Target, the ketosteroid isomerase-like protein from Dyadobacter: MHLTEQAAQSFAVQWIDAWNRHDLPAIMALYSDNIRFYSPYIIKLGMNDQGVISRKDELEKYFGKALGVYTDLHFELREVLTGADSVILYYKSVSDRMAAEMMELDESGRISLVKAHYHG

Starting nanobody, numbered sequentially along the chain: EVQLVESGGGLVQPGGSLTLSCAASGFTVSEYTMAWYRQAPGKKRELVAGIWANGVTFYADSVKGRFTISRDNAKNSVYLQMNSLRAEDTAVYYCAATRGLDADPDKYQYWGQGTLVTVSS

In silico complex, binder last:
Amino acid sequence: MHLTEQAAQSFAVQWIDAWNRHDLPAIMALYSDNIRFYSPYIIKLGMNDQGVISRKDELEKYFGKALGVYTDLHFELREVLTGADSVILYYKSVSDRMAAEMMELDESGRISLVKAHYHG
Amino acid sequence: EVQLVESGGGLVQPGGSLTLSCAASGFTVSEYTMAWYRQAPGKKRELVAGIWANGVTFYADSVKGRFTISRDNAKNSVYLQMNSLRAEDTAVYYCAATRGLDADPDKYQYWGQGTLVTVSS
């Protein structure tokens, strides 16, 4: 195992806490400058029609829009699954939907790839 | 030249506390994963605690809640606060550094000389 389960859990709690504080600067600090971010919510919120963002400044705009649309956003962490160099966060997201986000981490521990999945 | 120099080891009674220090030179601790490993006689070197470059900390199950890793970027140093010490914590403690998030000691590039911690009544 490359990542410890404890480290993955600690990372997940920090990620959830930043989102639940609606603290956009704290959220953005968790992401790599080389981020590639995939989510169906990119399409749903009208950022683009491909569902992927590959620029950190565009990701910040997207997250800011999401916080503006979901002003009572509150995530509830349910499970953290640990991969070799990645994690999956399973949590209750907006609109009572469950989310599973696969996140690859770079060598500093910042998120470099996201593939977000929703049950719906 | 890269150096990691541990200090603070010694003899302590069960239930006691010690603080280990690791002073780094030749690189910036905040750009690396820093970790404490320990090795008891006849055993493999095992992870005790670590801190990623971004500040995420992690611990072996055997020390969680009793030990705390911290980092002082101004002093280019890392520390291990060890509380509620047990006989099983007796080992040589090593400071180590690597790029990346791996907890495998074979992936660590730099190692200190070690400092002995003995927990005995």

All structures and binding changes described here are computed predictions, not experimental observations.

Q: The binder's V56, in CDR2, rests against target F11. What does V56I do to binding?

A: Predicted binding becomes stronger, and this design becomes the incumbent. I56 touches both S10 and F11 on the target helix. The extra carbon probably improves the fit, although the backbone of binder Y59 loses its hydrogen bond to target Q6.

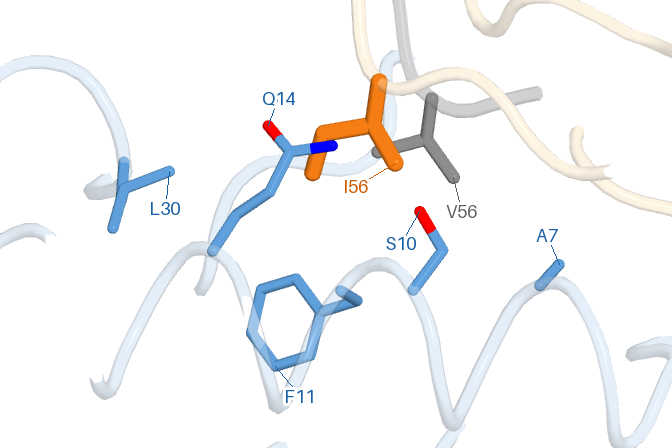
V56I beside target S10 and F11, with the old side chain gray, the new one orange and target residues blue. These views use one predicted model apiece and draw its polar contacts as dashes; some don't hold up in repeat predictions, and the text doesn't count them.

Q: Binder N54 hydrogen-bonds to the target loop at S108 and G109, while Y59 grazes target Q6. Would I regret ordering N54D with Y59W?

A: Probably; predicted binding gets much worse. No reliable pose emerges. A charge beside the loop backbone or the bulk of tryptophan could be responsible.

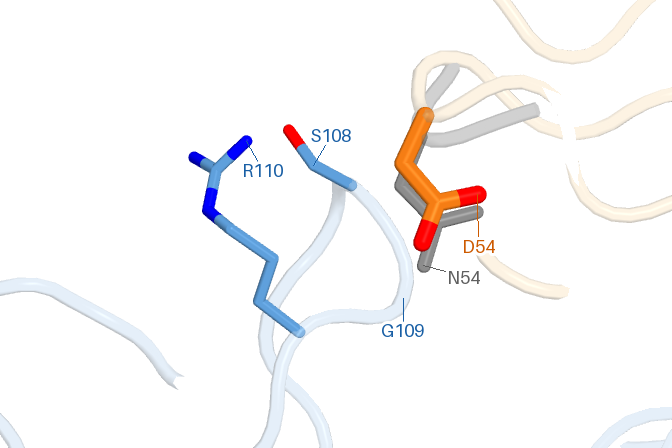
N54D overlaid on the incumbent's pose, near target S108, G109 and R110.

Q: Binder N54 also lies against target S108 and G109. Is binding better after N54Q, or not?

A: Better, yes, as modelled, and the edit is kept. Q54 gives up one hydrogen bond to target S108, retains their backbone pairing and the bond to G109, and reaches R110. A longer amide seems to suit this loop, though binder L101 slips off target E107.

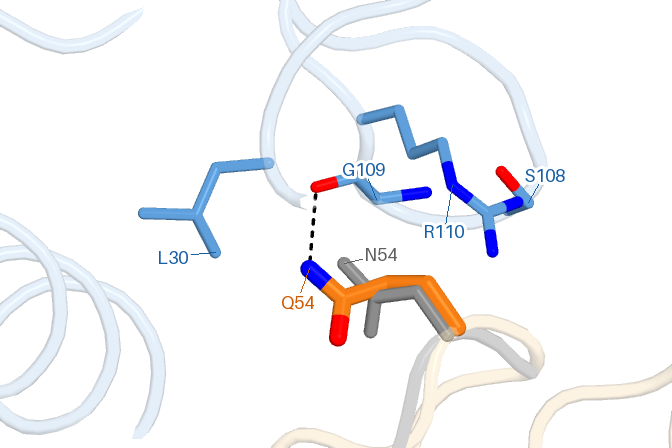
N54Q beside target S108, G109 and R110.

Q: In the incumbent, I56 sits against target S10, F11 and Q14. Could I56Q cost the binder some grip?

A: Yes, the predicted grip loosens greatly, and the binder cannot be placed with confidence. A polar amide is probably a poor substitute for hydrocarbon against the ring of target F11.

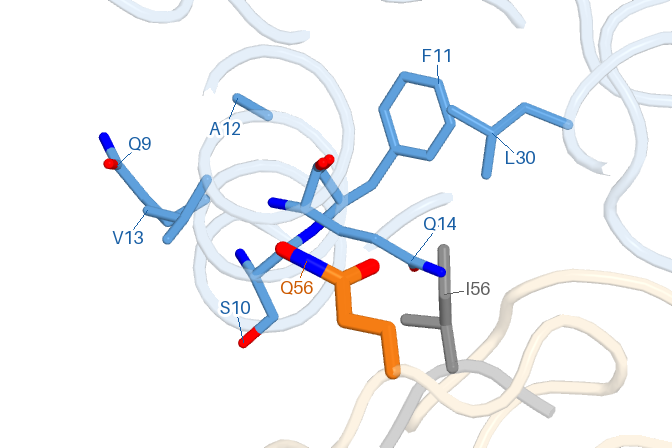
I56Q near target S10, F11 and Q14.

Q: Binder W52 covers target L3, A7, F11, L105 and G109. In CDR3, D102 touches target M1 and hydrogen-bonds to the H2 backbone. What consequence does W52M with D102P have?

A: Predicted binding becomes weaker. M52 reaches only target A7, while P102 meets L3 and A7 and pairs backbones with T4. Binder L101 and A103 lose contact with target G109 and T4, respectively. Proline's new contacts may not repay these losses, but neither edit is isolated.

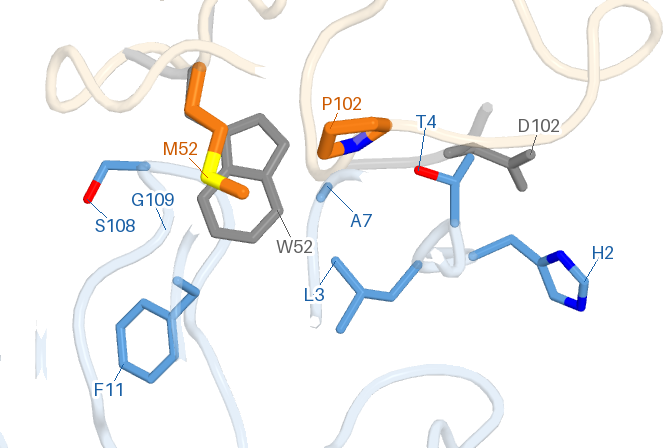
W52M and D102P with target H2, L3, T4, A7 and F11.

Q: Binder F58 leans on target Q6 and A7, while A103 pairs backbones with target H2 and touches T4. Is F58Y with A103G something I'd regret ordering?

A: No, predicted binding improves greatly, and both edits join the incumbent. Y58 keeps the same neighbours, and G103 holds target H2 but leaves T4. Binder Q54 gains a hydrogen bond to target Q14, which suggests a subtly different seating. This comparison cannot divide the credit.

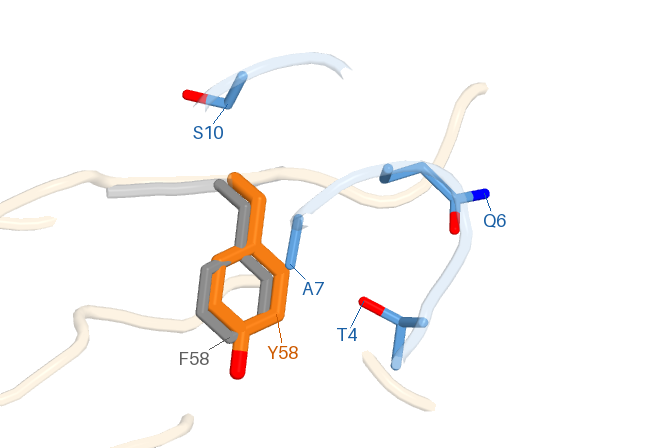
F58Y beside target Q6, A7 and S10.

Q: Binder G103 meets target H2 backbone to backbone. Is binding better after G103S?

A: No, it is predicted to be worse. S103 adds a hydrogen bond to target H2 and touches T4, but binder Q54 loses target Q14. Even a small side chain here may shift the binder unfavorably.

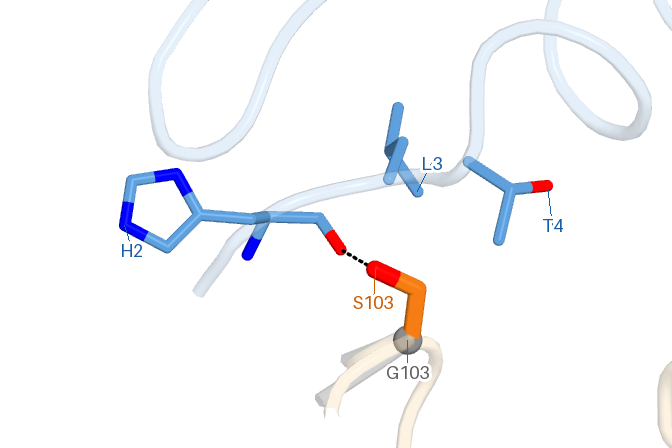
G103S beside target H2, L3 and T4.

Q: Binder D102 hydrogen-bonds to the backbone of target H2. Could D102S loosen the binder's hold?

A: Yes, the modelled hold loosens. S102 only brushes target H2, probably because serine is too short to make the same bond.

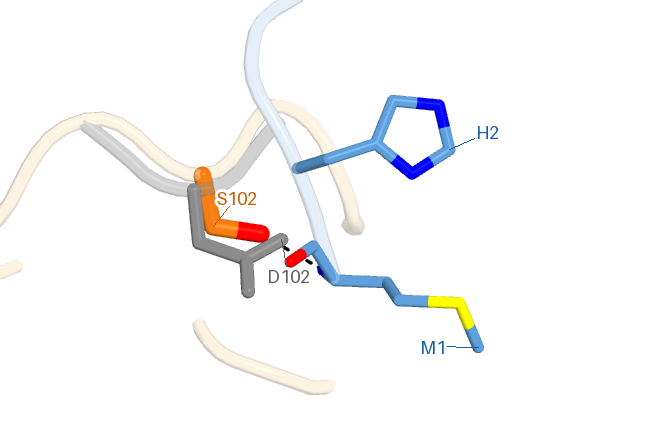
D102S near target M1 and H2.

Q: Binder W52 spans the target patch around L3, F11 and L105, and Q54 bonds to target Q14, S108 and G109. How does W52L with Q54T affect binding?

A: Predicted binding becomes much weaker, with no trustworthy pose to inspect. Both side chains shrink, so lost packing and lost polar reach are each plausible causes.

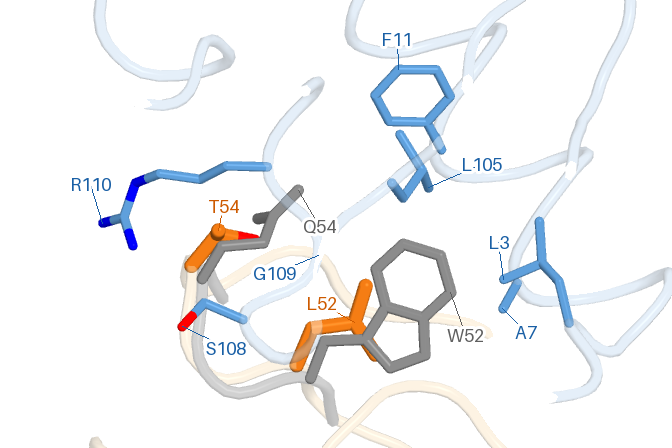
W52L and Q54T with target L3, F11, L105, S108 and G109.

Q: Binder Y58 lies on target Q6 and A7, and L101 nestles among target M1, L3, L105, E107 and G109. Would I regret ordering Y58R with L101V?

A: Probably; computed binding gets far worse, and the bound arrangement is uncertain. Trading a ring for a flexible charge could hurt, as could shortening the leucine.

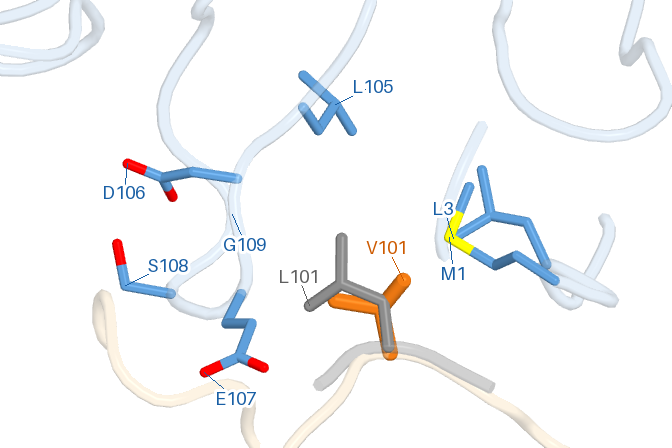
L101V overlaid on the incumbent's pose, near target M1, L3 and L105.

Q: The side chain of binder Q54 hydrogen-bonds to target Q14 and the G109 backbone. Is binding better after Q54L, or not?

A: It is worse in the prediction. L54 keeps the backbone pairing with target S108 and touches G109 and R110. Its side chain cannot form hydrogen bonds, which likely explains the decline.

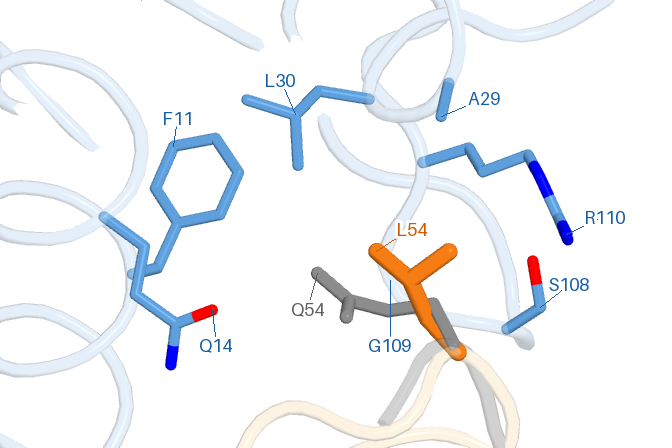
Q54L among target Q14, S108, G109 and R110.

Q: Binder Q54 bridges target Q14 and the loop around G109. Could Q54T alone cost some grip?

A: Yes, the grip is expected to loosen. T54 still lies along target S108, G109 and R110 and pairs backbones with S108, but the bonds to Q14 and G109 disappear. Polarity without length appears insufficient.

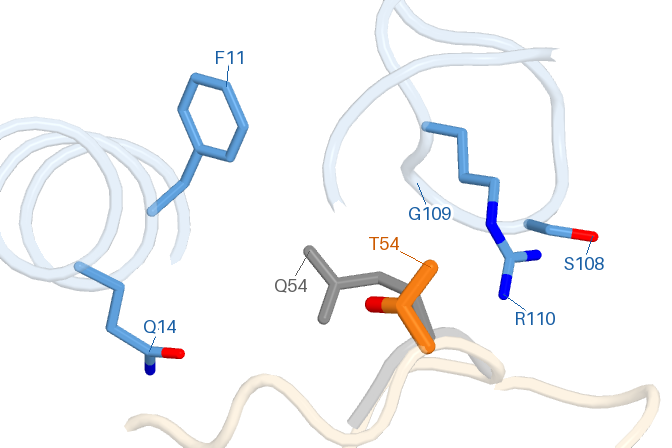
Q54T near target Q14, S108, G109 and R110.

Q: Binder Y58 contacts target Q6 and A7. What consequence does the reversal Y58F have?

A: Predicted binding becomes weaker, so the hydroxyl contributes when G103 is present. F58 touches the same residues, yet binder Q54 loses its bond to target Q14. The hydroxyl's benefit may be indirect, since the ring's own contacts do not explain it.

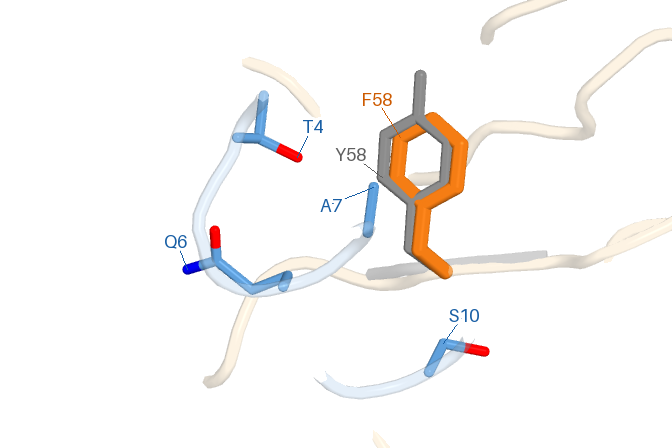
Y58F beside target Q6, A7 and S10.

Q: Binder G100 only skims target E107. Is G100P an order I'd regret?

A: Probably; modelled binding gets much worse. P100 makes glancing contact with target M1, and binder Q54 lets go of target Q14. Proline may forbid a CDR3 shape that glycine allows.

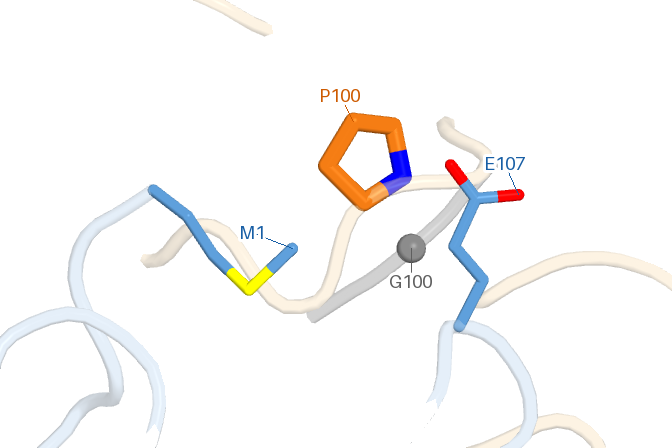
G100P near target M1 and E107.

Q: Binder L101 occupies the target patch that includes M1, L3 and L105. Is binding better after L101R?

A: No, it is predicted to be far worse. R101 hydrogen-bonds to the target backbone at L105 and D106 and still touches L105 and G109, but leaves M1, L3 and E107. Binder Q54 also loses target Q14. New polar bonds apparently cannot replace leucine's hydrophobic fit.

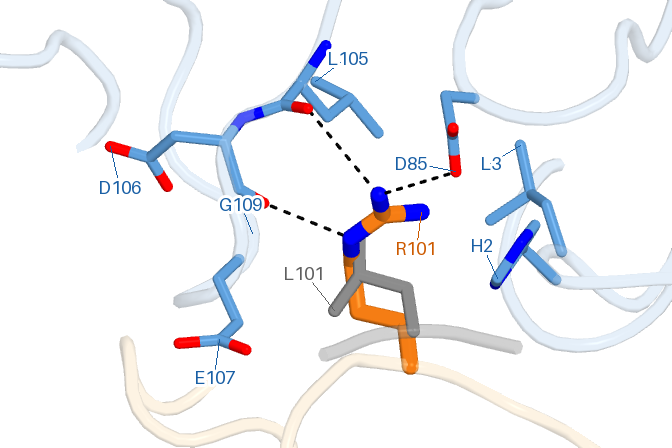
L101R among target L3, L105, D106 and G109.

Q: Binder G100 grazes target E107, and D102 bonds to the target's H2 backbone. Could G100R with D102N cost the binder some grip?

A: Yes, the computed grip loosens sharply. R100 finds no lasting partner, N102 merely brushes target H2 and T4, and binder Q54 loses target Q14. Reduced loop freedom and the missing aspartate bond may both contribute.

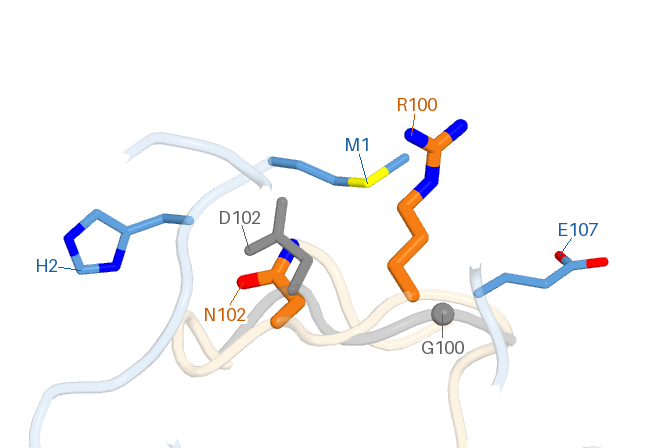
G100R and D102N near target M1, H2 and E107.

Q: Binder Q54 bonds to target Q14, S108 and G109, whereas binder K107 has no stable target contact. What does Q54S with K107E do to binding?

A: Predicted binding becomes weaker, so the incumbent stays. S54 bonds to target S108 and touches G109 and R110, but lacks the bonds to Q14 and G109. Binder Y58 loses target Q6, and the binder's new E107 finds no steady partner. Serine's short reach is a plausible cause, though the charge reversal may also matter.

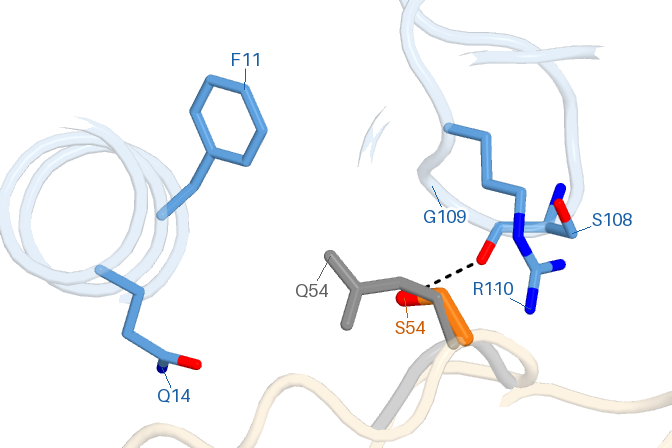
Q54S beside target Q14, S108, G109 and R110.

The best design carries N54Q, V56I, F58Y and A103G and is predicted to bind far better than the start: EVQLVESGGGLVQPGGSLTLSCAASGFTVSEYTMAWYRQAPGKKRELVAGIWAQGITYYADSVKGRFTISRDNAKNSVYLQMNSLRAEDTAVYYCAATRGLDGDPDKYQYWGQGTLVTVSS

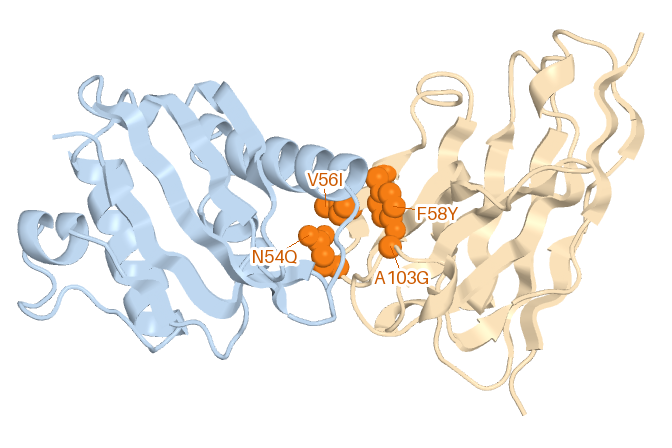
The final complex, with the target pale blue, the binder pale orange and side chains that differ from the start as orange spheres.

Against this target, the predictions favor a hydrophobic centre: the binder's broad W52 ring and aliphatic L101 over target L3 and L105, with I56 against target F11. Around it, they favor a long amide at binder position 54 to link target Q14 with the G109 backbone, and tyrosine at 58 against target Q6 and A7. In CDR3, they prefer aspartate at 102 to hold the target's H2 backbone, and glycines at 100 and 103.

They disfavor glutamine at binder position 56, arginine at 101, shorter or nonpolar side chains at 54, proline at 100 and serine at 102 or 103. Replacing W52 also looks costly, although it is tested only alongside other edits. Extra hydrogen bonds bring no predicted gain when they come at the expense of the hydrophobic centre or the link to target Q14.